# Point mutations in a nanobody designed against an ASCH domain-containing protein

The target was an ASCH domain-containing protein.

Target sequence: MAKKTKEAKNELYLVLTKEWFDKILSGEKKEEYRDFTDFYITRLGVIDKEGDLVDTKKYDTIRFQLGYAPEAPKMIVKCEDVIIEHDEDAGDVLTSENCNFVIVLGEILEKINC

Starting nanobody sequence: EVQLVESGGGLVQPGGSLRLSCAASGFTGIIALMAWYRQAPGKGRELVAGIFGRIPINYADSVKGRFTISRDNAKNTLYLQMNSLRPEDTAVYYCAAATLAEFENGGPLHWGQGTLVTVSS

All structures and mutational effects described here came from computation, and none was measured in the laboratory.

## I57S

The first variant replaced Ile57 in the nanobody's CDR2 with serine and ranked lower than the starting design, which remained the reference. Neither sequence could be placed reliably on the target, so no particular contact explained the decline. The mutation exchanged a branched hydrocarbon for a small hydroxyl-bearing side chain, and the loss of nonpolar surface may have been responsible.

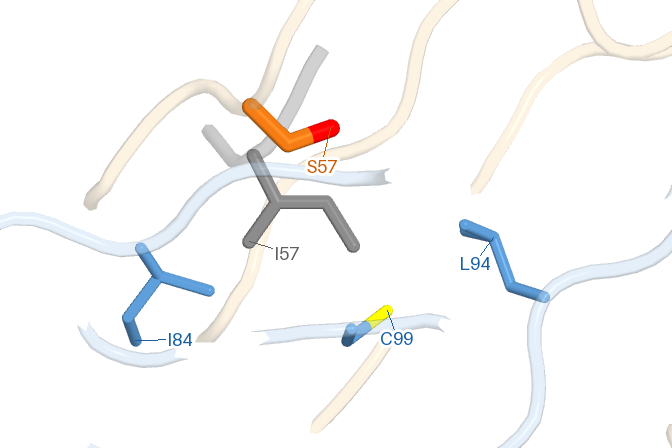
The I57S mutation, with the old side chain in gray, the new one in orange, and target residues Ile84, Leu94 and Cys99 in blue. In every panel, a dashed line is a polar contact in that particular model; the text goes by what most predictions agree on, which may be fewer bonds.

## I30R

In CDR1, I30R was predicted to be neutral. Whereas the contacts of Ile30 were uncertain, Arg30 lay against target Glu50 and Gly51, donated a hydrogen bond to the Glu50 backbone and formed a salt bridge with target Asp52. A positive charge was a chemically reasonable match for this acidic loop, but it brought no net advantage and was not kept.

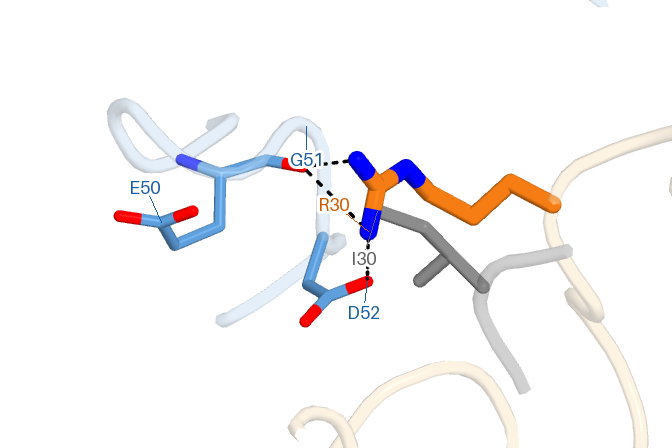
I30R beside target residues Glu50, Gly51 and Asp52.

## E104L

The CDR3 mutation E104L was computed to be favorable, and this variant became the reference. With Glu104, the nanobody had lacked a well-defined position. Leu104 made only glancing contact with target Phe36, Thr37, Asp38 and Ser96. The benefit may therefore have owed less to new packing than to removing a negative charge from the neighborhood of the target's acidic Asp38 and nonpolar Phe36.

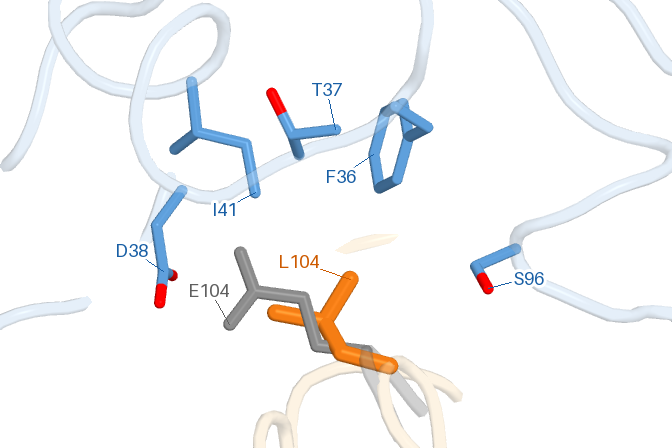
E104L with target residues Phe36, Thr37, Asp38, Ile41 and Ser96.

## N58S

Adding N58S in CDR2 gave a variant that ranked higher and was carried forward. Asn58 had simply rested against target His86, whereas Ser58 kept that contact and also hydrogen-bonded to it. A backbone-to-backbone hydrogen bond appeared between binder Ile57 and the same histidine. The shorter side chain plausibly let this stretch of CDR2 settle against the target strand.

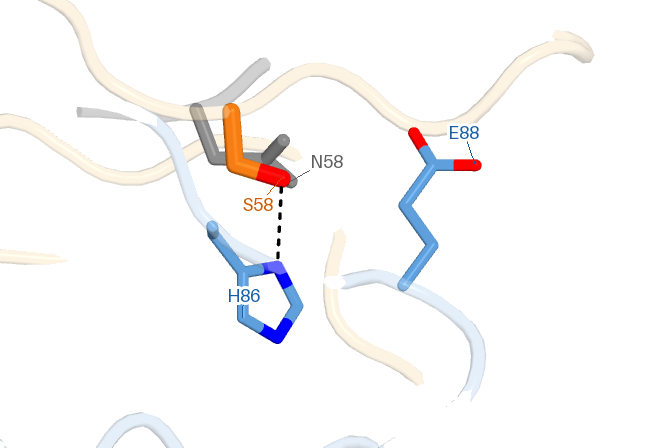
N58S near target residues His86 and Glu88.

## R54Y

The ranking was essentially unchanged by R54Y in CDR2. Arg54 had only grazed target Val54, while Tyr54 packed against target Asp52 and Val54 and made a main-chain hydrogen bond with target Leu53. Elsewhere, binder Ile57 lost its contact with target Leu94. The gains and the loss may have offset one another, and the reference kept arginine.

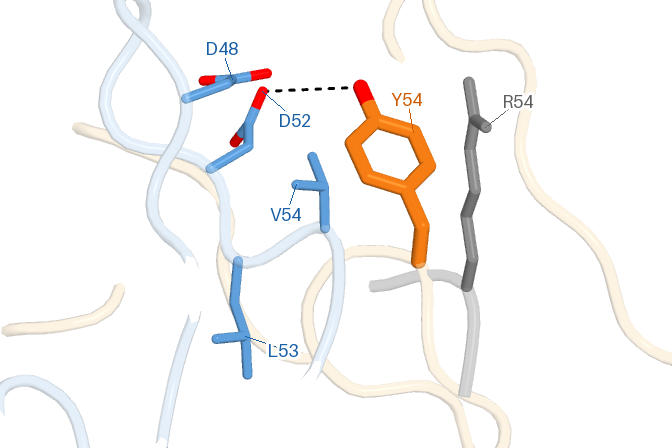
R54Y with target residues Asp48, Asp52, Leu53 and Val54.

## G53L

At the adjacent CDR2 position, G53L was predicted to be strongly deleterious and was discarded. Binder Gly53 had lightly touched target Leu53, but the variant yielded no dependable model of the complex. Glycine needs little room and permits backbone angles that other residues resist, so leucine may have crowded the interface or distorted the loop.

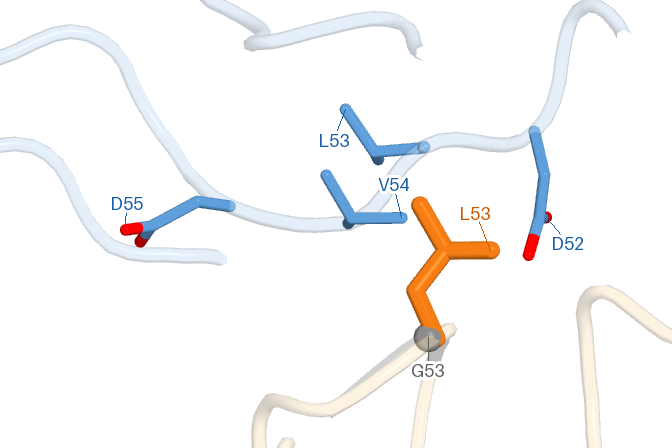
The G53L variant laid onto the reference pose, with target residues Asp52, Leu53, Val54 and Asp55.

## L100I

The variant carrying L100I in CDR3 ranked about level with the reference. Leu100 had just reached target Ile41 and Gly51, and Ile100 made no consistent contact with the target. Such a marginal interaction was apparently dispensable, although exchanging the isomers offered nothing, and leucine stayed.

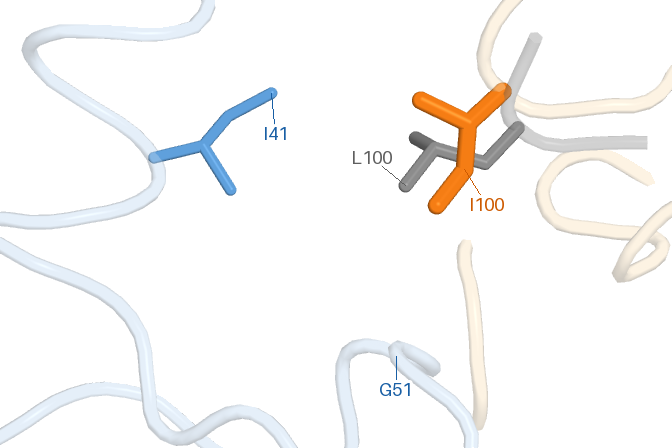
L100I shown with target residues Ile41 and Gly51.

## F103L

Also in CDR3, F103L was computed to be unfavorable. Phe103 had packed against target Phe36, Leu94, Thr95 and Ser96. Leu103 retained only Thr95 and Ser96, although its backbone formed a hydrogen bond to the latter. Binder Ile57 also lost its backbone bond to target His86 and its contact with target Leu94. The aromatic ring seemed to bridge target loops that leucine could not span, and it was retained.

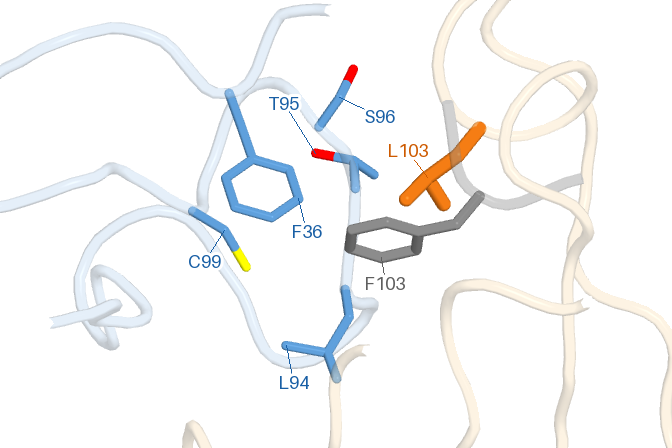
F103L among target residues Phe36, Leu94, Thr95, Ser96 and Cys99.

## F103N

With F103N at the same site, the design ranked far lower, leaving the reference unchanged. Where phenylalanine had fitted between target Phe36 and the loop from Leu94 to Ser96, the asparagine variant could not be positioned with confidence. A small polar amide was probably a poor substitute for a broad hydrophobic ring.

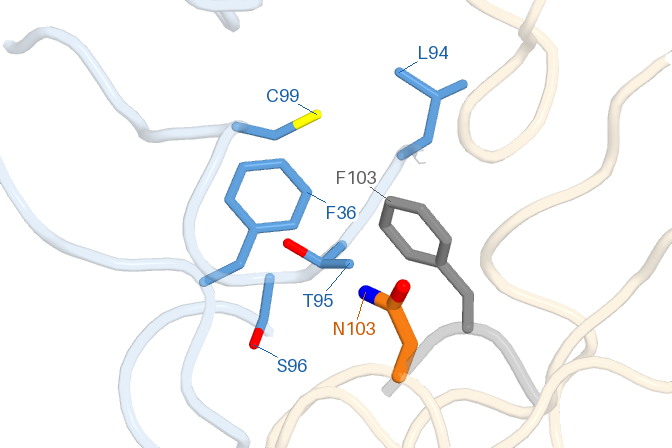
F103N with target residues Phe36, Leu94, Thr95, Ser96 and Cys99.

## I57W

The CDR2 mutation I57W was expected to hurt binding severely and was not adopted. In the reference, Ile57 lay against target Ile84 and Leu94 while its backbone paired with that of target His86. No trustworthy arrangement emerged with tryptophan, whose indole may have been too large for the space beside these aliphatic residues.

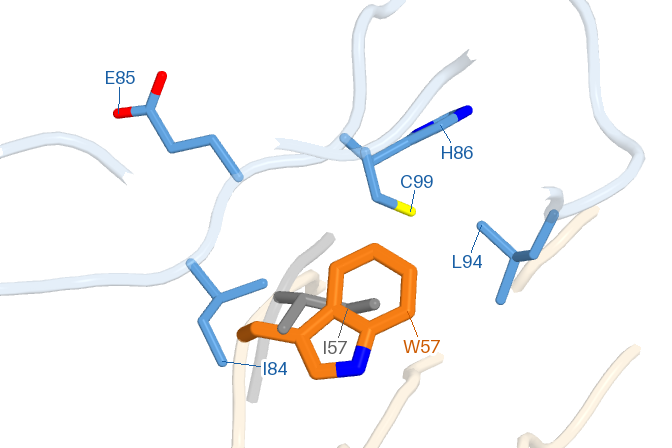
I57W beside target residues Ile84, Glu85, His86, Leu94 and Cys99.

## I57Y

Tyrosine at this position, I57Y, was computed to be highly unfavorable. The defined packing and backbone pairing of Ile57 again gave way to an uncertain complex. Together with the serine and tryptophan variants, this suggested a site suited to a medium-sized aliphatic side chain, and isoleucine remained.

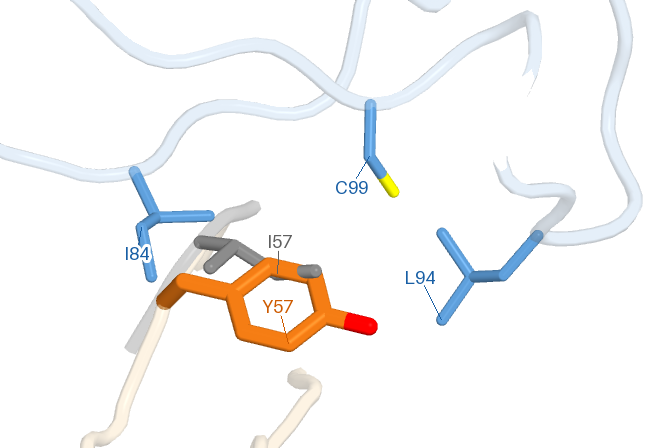
I57Y beside target residues Ile84, Leu94 and Cys99.

## I30T

The predicted effect of I30T in CDR1 was neutral, and it was not carried forward. Ile30 contacted target Glu50 and Asp52 in the reference. Thr30 stayed against Asp52 and exchanged the packing on Glu50 for a hydrogen bond to its backbone. Since arginine had also made little difference, the position appeared to tolerate nonpolar, polar and positively charged residues.

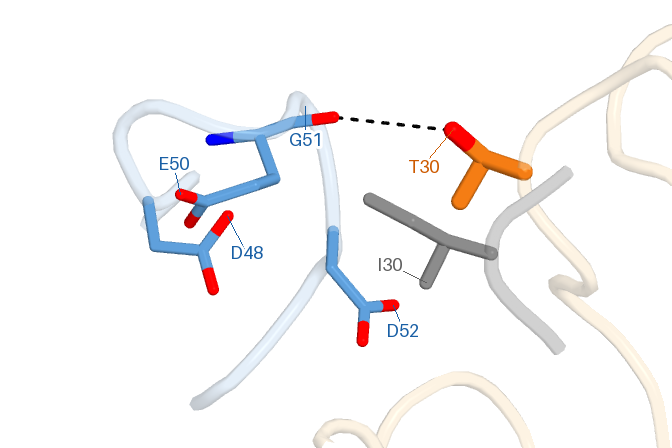
I30T with target residues Asp48, Glu50, Gly51 and Asp52.

## A32L

A32L, also in CDR1, was predicted to be beneficial and joined E104L and N58S in the reference. Ala32 had made no persistent contact, whereas Leu32 reached the ring of target Phe36. Binder Phe52 additionally came to rest against target Cys99. The longer hydrocarbon probably filled vacant space beside the target's aromatic side chain, burying more nonpolar surface.

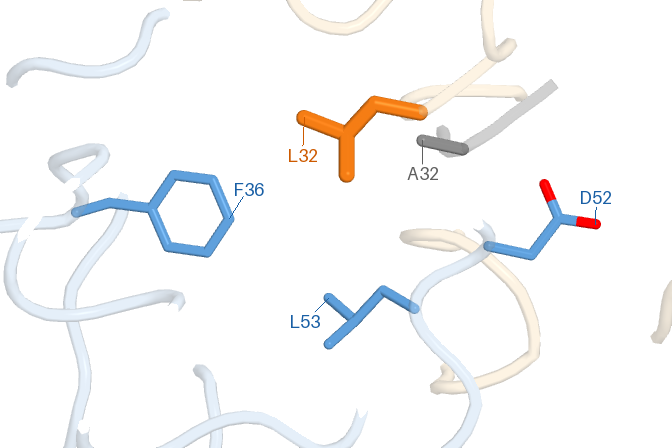
A32L near target residues Phe36, Asp52 and Leu53.

## L104N

The CDR3 variant L104N ranked lower than the updated reference and was set aside. Leu104 by now packed against target Phe36 and Asp38, while Asn104 only brushed these residues and target Thr37 and Ser96. A new contact between binder Phe103 and target Cys99 did not compensate. Because asparagine is uncharged and roughly leucine-shaped, the result suggested that nonpolar character mattered here, beyond the absence of a negative charge.

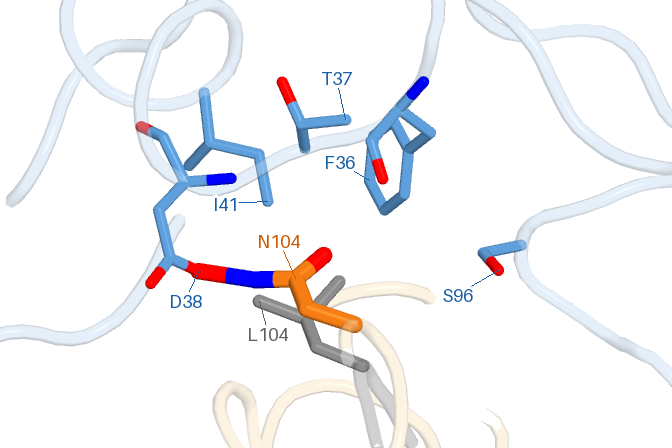
L104N with target residues Phe36, Thr37, Asp38, Ile41 and Ser96.

## L104V

Valine at the same position, L104V, was predicted to be deleterious. Val104 sat against target Thr37 and Asp38 but lacked leucine's contact with target Phe36. Hydrophobicity alone thus seemed insufficient. Leucine, which was kept, may have outperformed glutamate, asparagine and valine by combining a nonpolar surface with adequate reach.

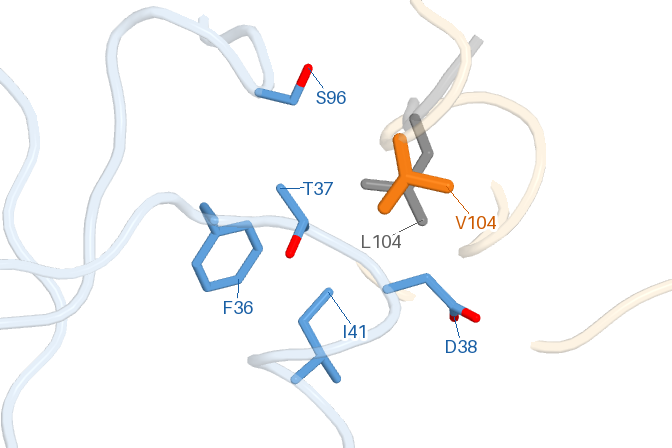
L104V with target residues Phe36, Thr37, Asp38, Ile41 and Ser96.

## F52L

In CDR2, F52L was expected to help, and the variant became the reference. Phe52 had contacted target Phe36, Ile84 and Cys99, of which Leu52 kept only Phe36. Meanwhile, the backbone of binder Phe103 gained a hydrogen bond to target Ser96. The reduced local packing did not itself explain the improvement, but a smaller side chain may have allowed CDR3 to seat more comfortably.

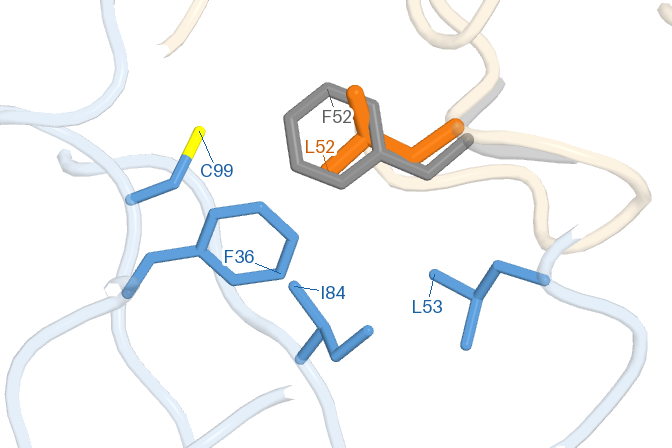
F52L among target residues Phe36, Leu53, Ile84 and Cys99.

## F103S

The CDR3 mutation F103S ranked much lower and was rejected. Ser103 preserved the backbone hydrogen bond to target Ser96 but lost the ring's packing against target Phe36, Thr95 and Ser96. In the binder framework, Tyr37 and Leu47 lost their interactions with target Asp92, and Tyr37 bonded instead to the backbone of target Leu94. Binder Leu52 gained contact with target Ile84, and binder Arg54 formed a salt bridge with target Asp48. These shifts did not rescue the variant, consistent with the need for a large hydrophobic ring inferred from F103L and F103N.

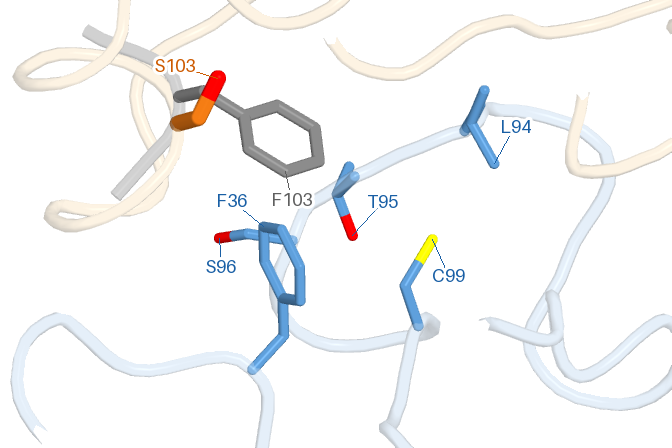
F103S with target residues Phe36, Leu94, Thr95, Ser96 and Cys99.

## A32L, F52L, N58S and E104L together

The best design of the series combined A32L, F52L, N58S and E104L. It ranked far higher than the starting nanobody, and its interface was predicted with moderate confidence.

Final nanobody sequence: EVQLVESGGGLVQPGGSLRLSCAASGFTGIILLMAWYRQAPGKGRELVAGILGRIPISYADSVKGRFTISRDNAKNTLYLQMNSLRPEDTAVYYCAAATLAEFLNGGPLHWGQGTLVTVSS

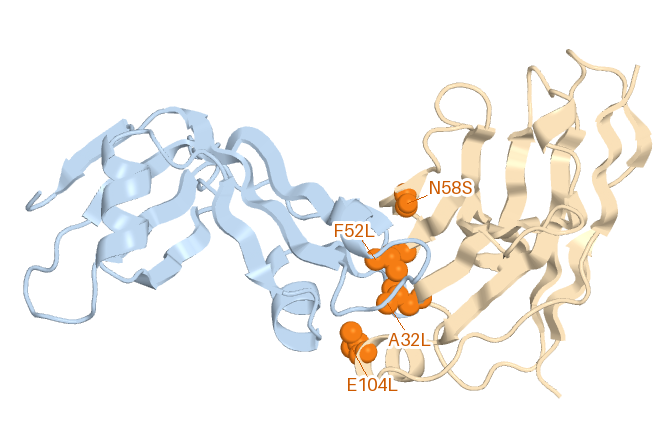
The whole final complex, with the target in pale blue, the nanobody in pale orange, and the side chains changed by A32L, F52L, N58S and E104L as orange spheres.

The predictions favored a binder that surrounded target Phe36 with hydrophobic side chains of suitable size: leucines at binder positions 32 and 52, and phenylalanine at 103, which also covered target Thr95 and Ser96. Leucine was preferred at 104, where it finally lay against target Asp38 and Ile41. Along the strand bearing target Ile84 and His86, the models favored isoleucine at binder position 57 and a small hydrogen-bonding serine at 58.

Other modelled contacts were never tested by mutation. Binder Ile55 packed against target Leu53, Val54, Asp55 and Ile84, while binder Leu33, Tyr37 and Leu47 engaged the loop containing target Asp92 and Leu94. Target Glu88 formed a salt bridge with binder Lys64 but also lay near the like-charged binder Asp61.

The substitutions tried at binder positions 30, 54 and 100 made little difference, even when they added hydrogen bonds or a salt bridge. The predictions argued most strongly against small polar residues at 103, bulky aromatics at 57 and leucine in place of Gly53, and more moderately against leucine at 103, serine at 57, and acidic, polar or shorter side chains at 104.